Student: The target is a RICIN domain-containing protein from Bifidobacterium adolescentis: MSGQTDRDVLDALAKKHRSDLADGTYVVASALDGGKVLDVSNGSHDNGANVQLWTSNGTTAQKWMMSHDKKGYVTLTNTGSGKPMDVRYGEAHEGTSIQQWDSNGTRSQKWIAIQDGSSYKFVSALNSSLVLDVRYGETTNGTNVQLWTSNNSKAQQWTFFPSPAMH

The starting binder is a nanobody: EVQLVESGGGLVQPGGSLRLSCAASGGTFSSVVTGWFRQAPGKEREFVAAILSAFNSTAYADSVKGRFTISADNSKNTAYLQMNSLKPEDTAVYYCAKLNINLNTDWGQGTLVTVSS

Here is the predicted structure of the unmutated complex.
Amino acid sequence: MSGQTDRDVLDALAKKHRSDLADGTYVVASALDGGKVLDVSNGSHDNGANVQLWTSNGTTAQKWMMSHDKKGYVTLTNTGSGKPMDVRYGEAHEGTSIQQWDSNGTRSQKWIAIQDGSSYKFVSALNSSLVLDVRYGETTNGTNVQLWTSNNSKAQQWTFFPSPAMH
Amino acid sequence: EVQLVESGGGLVQPGGSLRLSCAASGGTFSSVVTGWFRQAPGKEREFVAAILSAFNSTAYADSVKGRFTISADNSKNTAYLQMNSLKPEDTAVYYCAKLNINLNTDWGQGTLVTVSS
Repeated sequence: MSGQTDRDVLDALAKKHRSDLADGTYVVASALDGGKVLDVSNGSHDNGANVQLWTSNGTTAQKWMMSHDKKGYVTLTNTGSGKPMDVRYGEAHEGTSIQQWDSNGTRSQKWIAIQDGSSYKFVSALNSSLVLDVRYGETTNGTNVQLWTSNNSKAQQWTFFPSPAMH
Repeated sequence: EVQLVESGGGLVQPGGSLRLSCAASGGTFSSVVTGWFRQAPGKEREFVAAILSAFNSTAYADSVKGRFTISADNSKNTAYLQMNSLKPEDTAVYYCAKLNINLNTDWGQGTLVTVSS
């Protein structure tokens, strides 16, 4: 089937990188601006709510529980809504926006965390060439987060700050 | 359209080494992922190695880990597979693959590697 070659590569990468980033709860900041973090728009609990860049504010809309599956893929679950980060419609192309959606076990909700120095890139489990990216490298509140072809820009690098449920 | 040409296959004794090359030409190169796959007689094509040059990352099938090394020279649009400590079970046609962002795969014609005494 179309994409099996890419899935074979992804499975090998997930296995190789399974220990790059430990399970835990995190605030996820852009390397473009450490004060700007992954955020569920309006703190929504709804399916389809957009994931965006926003000023860090300590809310559960900005806290993500990360866990690995047996193959080494990660899921990022918003602690406010209980919903994982999800590639809209499972569309593996440049510019696809990121939402939250009920857990469904699909590759739309799975990523590979690859360490790059003190930061991480997140490869979509849908396409080995596509990573989590800040659109146009902008850091204004509400800036869209998307899939984009992997490059060397800070728009595709993320710093993880542990944020345990208690002190 | 991209053209992929593998070379470097041949007959080698167990324990020997070969270096495969995959030269890419023509077309528009949008792929950041290059891989090697192989197909032995009567078996399905299987993953061998991949290099993601934008990540400077490589991955290998368990059966070749530690013996094979994938690399790339982007200035020559060429990928390599260094195969050391070859075993009879490595006998196969080896295919270079360029994984496109649209999930179509560009394949070379293959190069035969035979490991036999």

Where do they meet?

Tutor: The binder's framework and CDR3 lie against a target helix carrying Thr5, Asp6 and Val9. CDR2 spans that helix and the strand residues Ile114 and Val123, while CDR3 also reaches the target loop around Asn127. Numbering is sequential along each chain, not an antibody scheme. All structures and binding outcomes here are computed, not measured.

Student: Suppose someone makes the replacement Leu103→Ala in CDR3. Is that an upgrade?

Tutor: No, a large predicted downgrade. Leucine rests against target Asp6 and Asn127. Alanine loses both, and a backbone hydrogen bond to target Ser2 apparently cannot compensate.

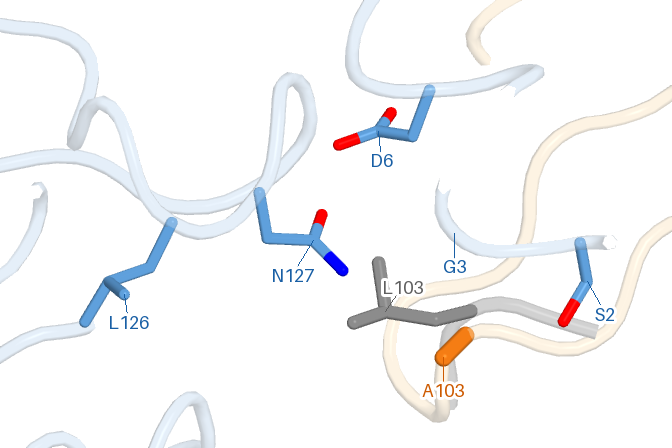
Leu103→Ala near target Ser2, Asp6 and Asn127, with the old side chain gray, the new one orange and target residues blue. Here and below, any dashes link polar atoms that lie close in one sampled model; the text goes by what most predictions agree on, which may be fewer bonds.

Student: After Leu103→His, how well does it bind?

Tutor: Far less well, by prediction. Histidine hydrogen-bonds to the backbone of target Leu126, and its own backbone to Ser2, but it too leaves Asp6 and Asn127. Polar bonds seem a poor trade for leucine's fit.

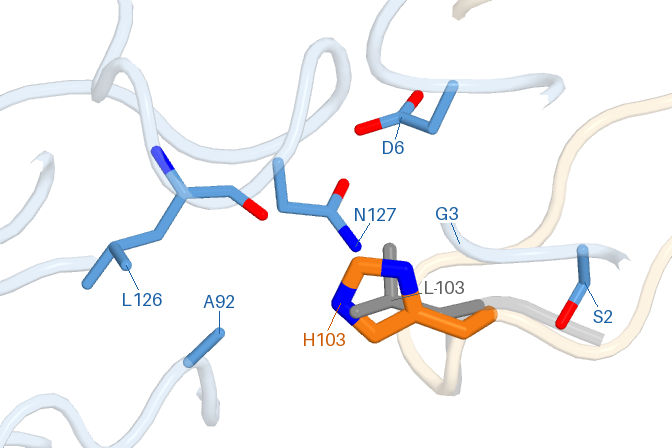
Leu103→His near target Ser2, Asp6, Leu126 and Asn127.

Student: Does Phe55→Lys with Ile101→Leu make it a weaker binder?

Tutor: Yes, it is predicted to be much weaker. In CDR2, Phe55 covers target Ile114, Lys121, Val123, Val131 and Ser150. Lysine keeps Lys121 and forms a salt bridge with target Asp116, but abandons the hydrophobic patch. Binder position 101 keeps its contacts, so suspicion falls on the lysine, though neither replacement is isolated.

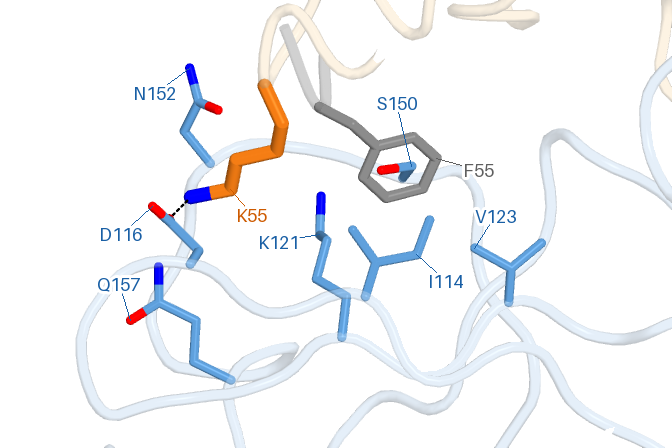
Phe55→Lys near target Ile114, Asp116, Lys121 and Val123.

Student: Estimate whether Ser57→Trp with Leu103→Gln improves, impairs or maintains binding.

Tutor: The pair is expected to impair it severely. Tryptophan in CDR2 reaches target Ile114 and Val123 but gives up serine's hydrogen bond to His17. Glutamine behaves like the earlier histidine, exchanging target Asp6 and Asn127 for Ser2 and Leu126. Either loss could matter.

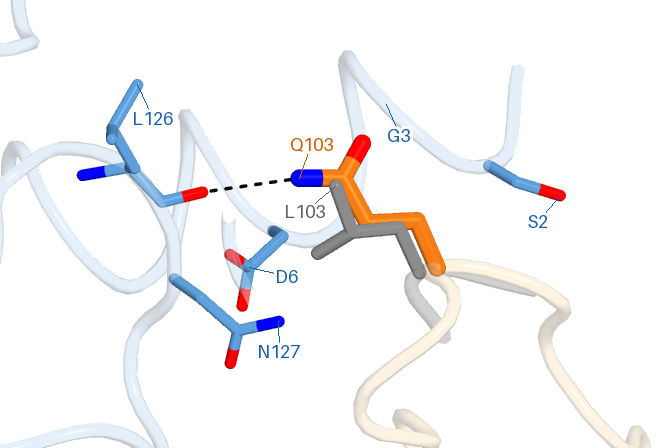
Leu103→Gln near target Ser2, Asp6, Leu126 and Asn127.

Student: Is binding lost with Val33→Leu and Thr105→Leu?

Tutor: Yes, predicted binding declines sharply. Val33 in CDR1 sits against target Ser128, and Thr105 in CDR3 grazes target Thr5. The variant cannot be placed reliably, so there are no new contacts to explain the decline.

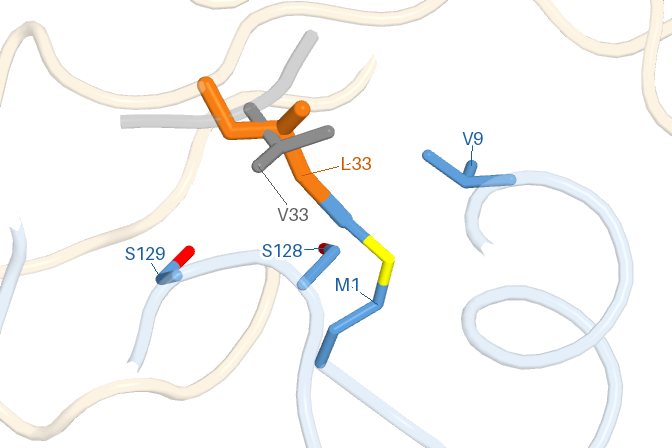
Val33→Leu with target Val9, Ser128 and Ser129.

Student: Would Thr105→Ser alone be an upgrade?

Tutor: No, a large computed downgrade. Removing the methyl group shifts a faint contact from target Thr5 to Ser2, and binder Ala54 leaves target Ser150. These small changes hardly explain the size of the drop.

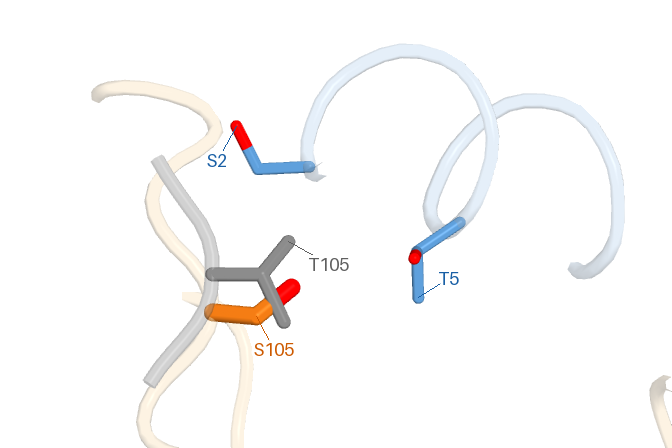
Thr105→Ser near target Ser2 and Thr5.

Student: After Phe55→Leu and Ala59→Asp, how well does it bind?

Tutor: Far less well in the prediction, with no trustworthy bound arrangement. Ala59 in CDR2 faces target Ala12 and Leu13, where a charge may be unwelcome, but its effect cannot be separated from shrinking Phe55.

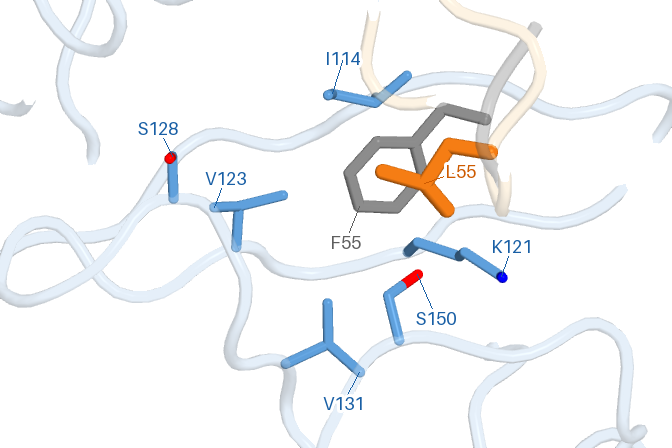
Phe55→Leu with target Ile114, Val123 and Val131.

Student: Does Phe55→Gln weaken binding?

Tutor: No, predicted binding is stronger, and this becomes the incumbent, the design that later steps build on. Glutamine still lies against target Ile114 and Val123 and adds a hydrogen bond to the Ser128 backbone. It plausibly suits a hydrophobic patch with a polar rim. Binder Lys65 also no longer sits close to the like-charged target Lys15.

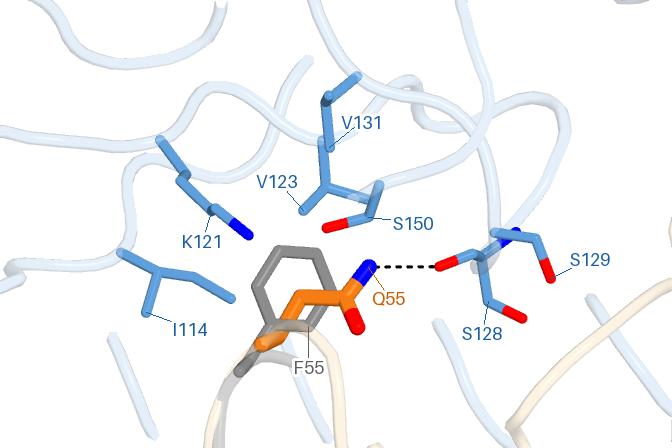
Phe55→Gln near target Ile114, Val123 and Ser128.

Student: What is your estimate for Ser31→His with Ile101→Phe?

Tutor: They are expected to impair binding greatly. Position 31 in CDR1 only brushes the target, at Ser129 before and Ser150 and Asn151 after. Phe101 keeps isoleucine's contacts with target Glu94 and Leu130 and its backbone hydrogen bond to Asn127. The contacts leave this result unexplained.

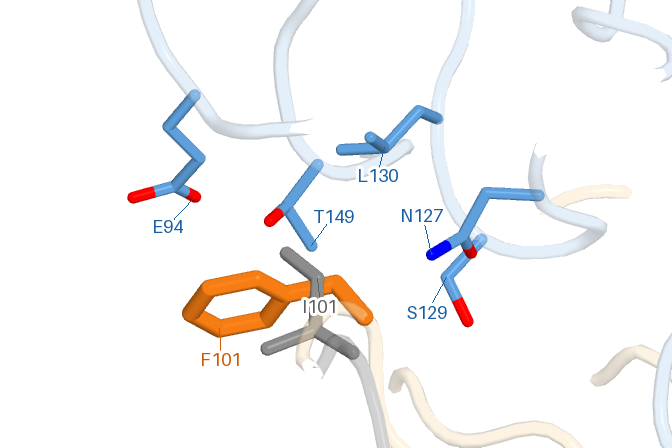
Ile101→Phe near target Glu94, Asn127 and Leu130.

Student: Is binding lost with Thr58→Glu and Ala59→Glu in CDR2?

Tutor: No, it is predicted to be roughly preserved, and the incumbent stays. Glu59 forms a salt bridge with target Lys16, but Thr58's hydrogen bonds to that same lysine disappear. Gain and loss may cancel, amid other shifts along the loop.

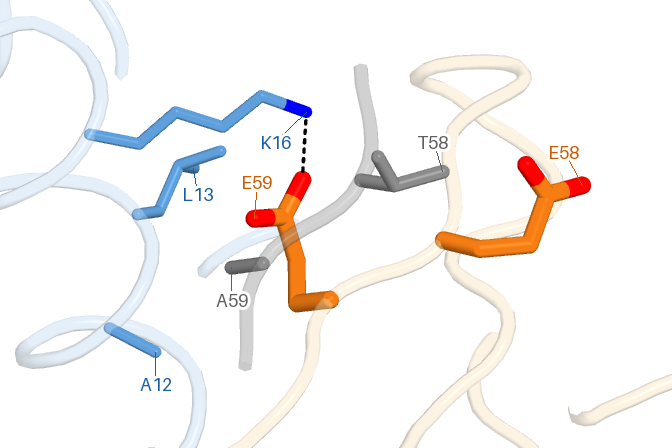
Thr58→Glu and Ala59→Glu near target Ala12, Leu13 and Lys16.

Student: Suppose someone swaps in Ala54→Gly and Leu99→Ile. Is that an upgrade?

Tutor: Yes, a predicted upgrade, and both join the incumbent. Gly54 in CDR2 keeps a backbone hydrogen bond to target Lys121 and adds one to Ser150, perhaps because glycine lets the loop bend more freely. Ile99 in CDR3 holds target Thr5 and Asp6 but releases Val9, which binder Val33 now touches. Neither replacement can take sole credit.

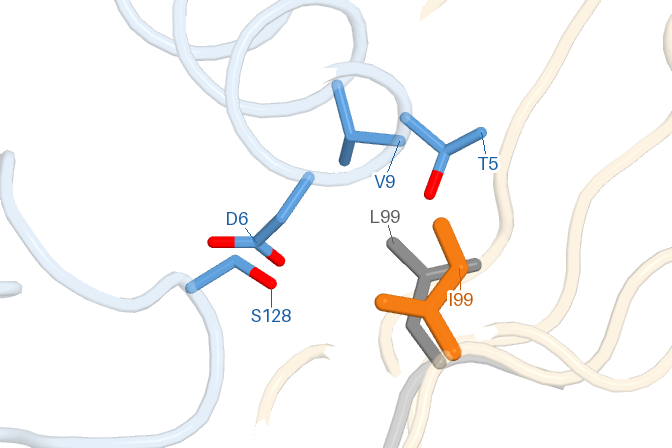
Leu99→Ile near target Thr5, Asp6 and Val9.

Student: After Leu103→Val, how well does it bind?

Tutor: Less well than the incumbent, by prediction. Leucine here touches target Gly3, Asp6 and Asn127, whereas the shorter valine reaches only Asp6. This suggests that hydrophobicity without length is insufficient.

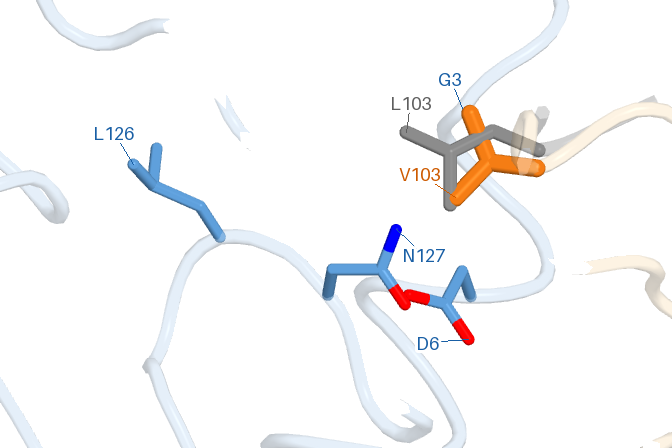
Leu103→Val near target Gly3, Asp6 and Asn127.

Student: Does Leu52→Trp in CDR2 make it a weaker binder?

Tutor: Yes, weaker as modelled. Leucine bridges target Val9 and Leu13. Tryptophan keeps Leu13 and reaches Ser128, but both it and binder Val33 lose Val9. The double ring may be too bulky to settle against the helix.

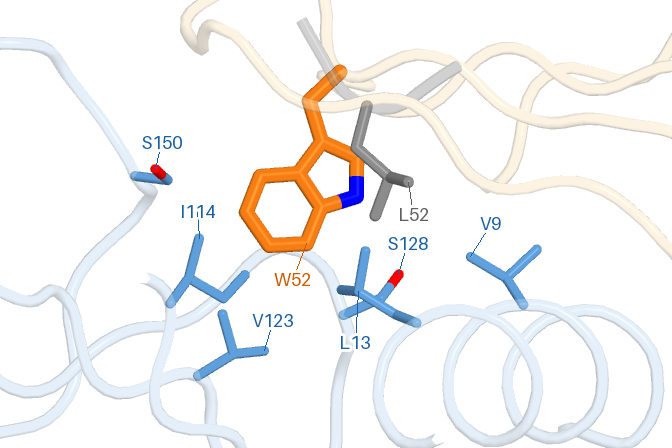
Leu52→Trp near target Val9, Leu13 and Ser128.

Student: Does Leu103→Ala with Thr105→Ala improve, impair or maintain binding?

Tutor: It is expected to impair it heavily. Ala103 retains target Asp6 but loses Gly3 and Asn127. Ala105 still touches target Thr5 but lacks the hydrogen bond that threonine makes there in the incumbent. Leu103→Ala is already costly alone, so the share of Thr105→Ala is unclear.

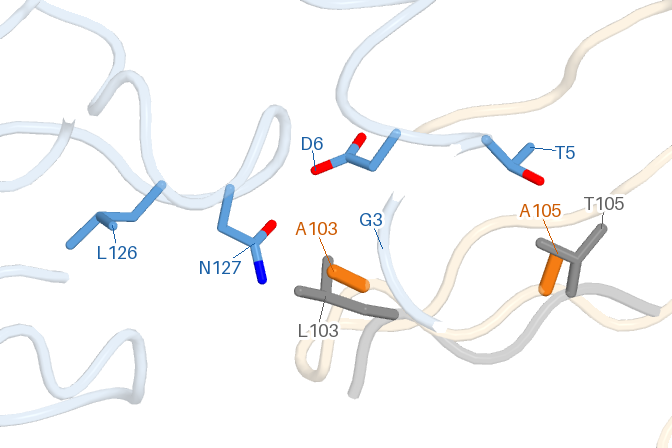
Leu103→Ala and Thr105→Ala near target Gly3, Thr5, Asp6 and Asn127.

Student: Is binding lost with Leu52→Phe and Gln55→Leu?

Tutor: No, predicted binding improves, and both enter the incumbent. Phe52 keeps target Val9 and Leu13. Leu55 lies against target Val123 and Ser150, giving up Ile114 and the bond to Ser128. Meanwhile, the backbones of binder Ser53 and Gly54 gain hydrogen bonds to target Asn152, so the pair may seat the loop better. Leu55 is evidently acceptable in this setting, which hints that Asp59 is the trouble in their earlier pairing.

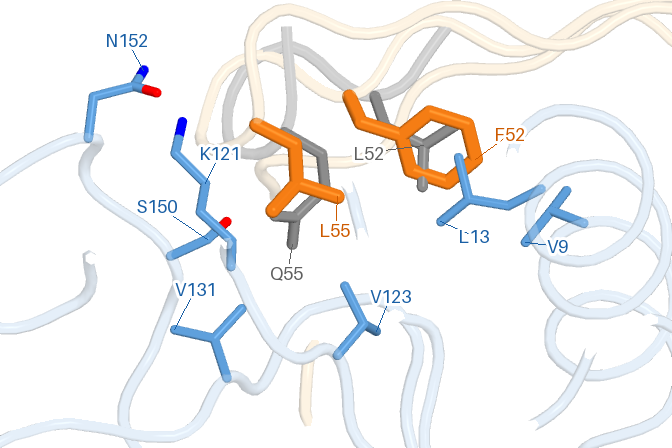
Leu52→Phe and Gln55→Leu near target Val9, Leu13, Val123, Ser150 and Asn152.

Student: Would Phe52→Gln with Leu55→Phe be an upgrade?

Tutor: No, a large predicted downgrade. Gln52 leaves target Val9 and Leu13 and merely skims Ser128, Ser129 and Ser150. Phe55 adds target Ile114 and Lys121, yet binder Ser53, Gly54 and Asn56 all lose their hydrogen bonds to target Asn152. Broader coverage at position 55 apparently cannot repay those losses.

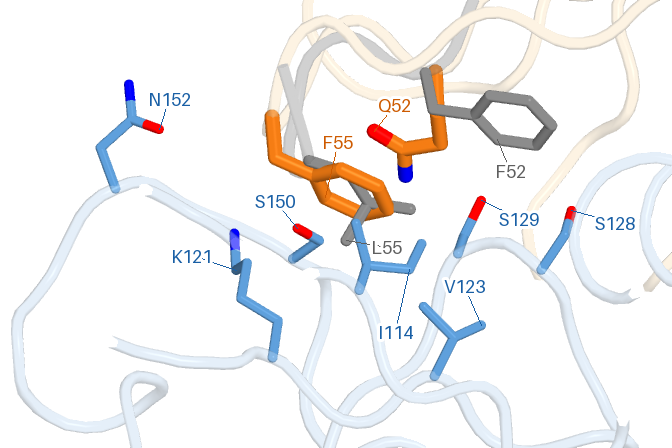
Phe52→Gln and Leu55→Phe near target Ile114, Val123, Ser128 and Asn152.

Student: Which design is best overall?

Tutor: The one carrying Leu52→Phe, Ala54→Gly, Phe55→Leu and Leu99→Ile, predicted to bind far better than the start and with a confidently modelled interface: EVQLVESGGGLVQPGGSLRLSCAASGGTFSSVVTGWFRQAPGKEREFVAAIFSGLNSTAYADSVKGRFTISADNSKNTAYLQMNSLKPEDTAVYYCAKININLNTDWGQGTLVTVSS

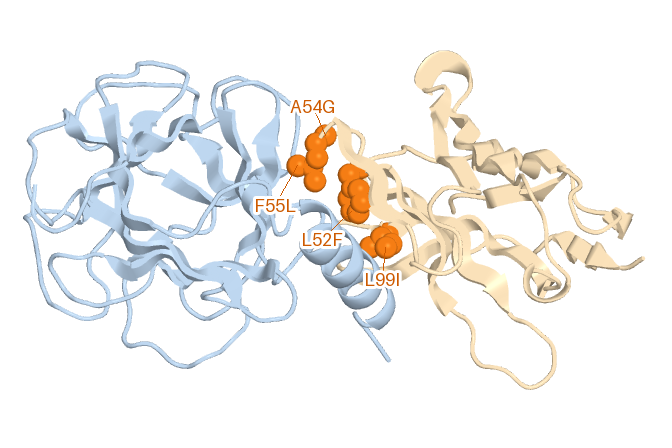
The final complex, with the target pale blue, the binder pale orange and side chains that differ from the start as orange spheres.

Student: What does this target want from a binder?

Tutor: The predictions favor hydrophobic cover for the target helix from Thr5 to Leu13, supplied by binder Phe37, Phe47, Phe52, Ile99 and Trp107. At binder position 52, leucine or phenylalanine spans target Val9 and Leu13, while tryptophan and glutamine do not. At 103, leucine beats every shorter or more polar alternative tried, apparently by reaching both target Asp6 and Asn127. Binder Thr105 is best kept, and so, on weaker evidence, are Val33 and Ile101.

In CDR2, the predictions favor Gly54 and a medium-sized, uncharged residue at 55 against target Val123, although glycine and leucine gain only in paired steps. They also favor keeping this loop's hydrogen bonds to target Asn152, His17 and Lys16. Avoid giving up close packing just to add a salt bridge or hydrogen bond, since a new polar contact alone is a poor guide to predicted binding here.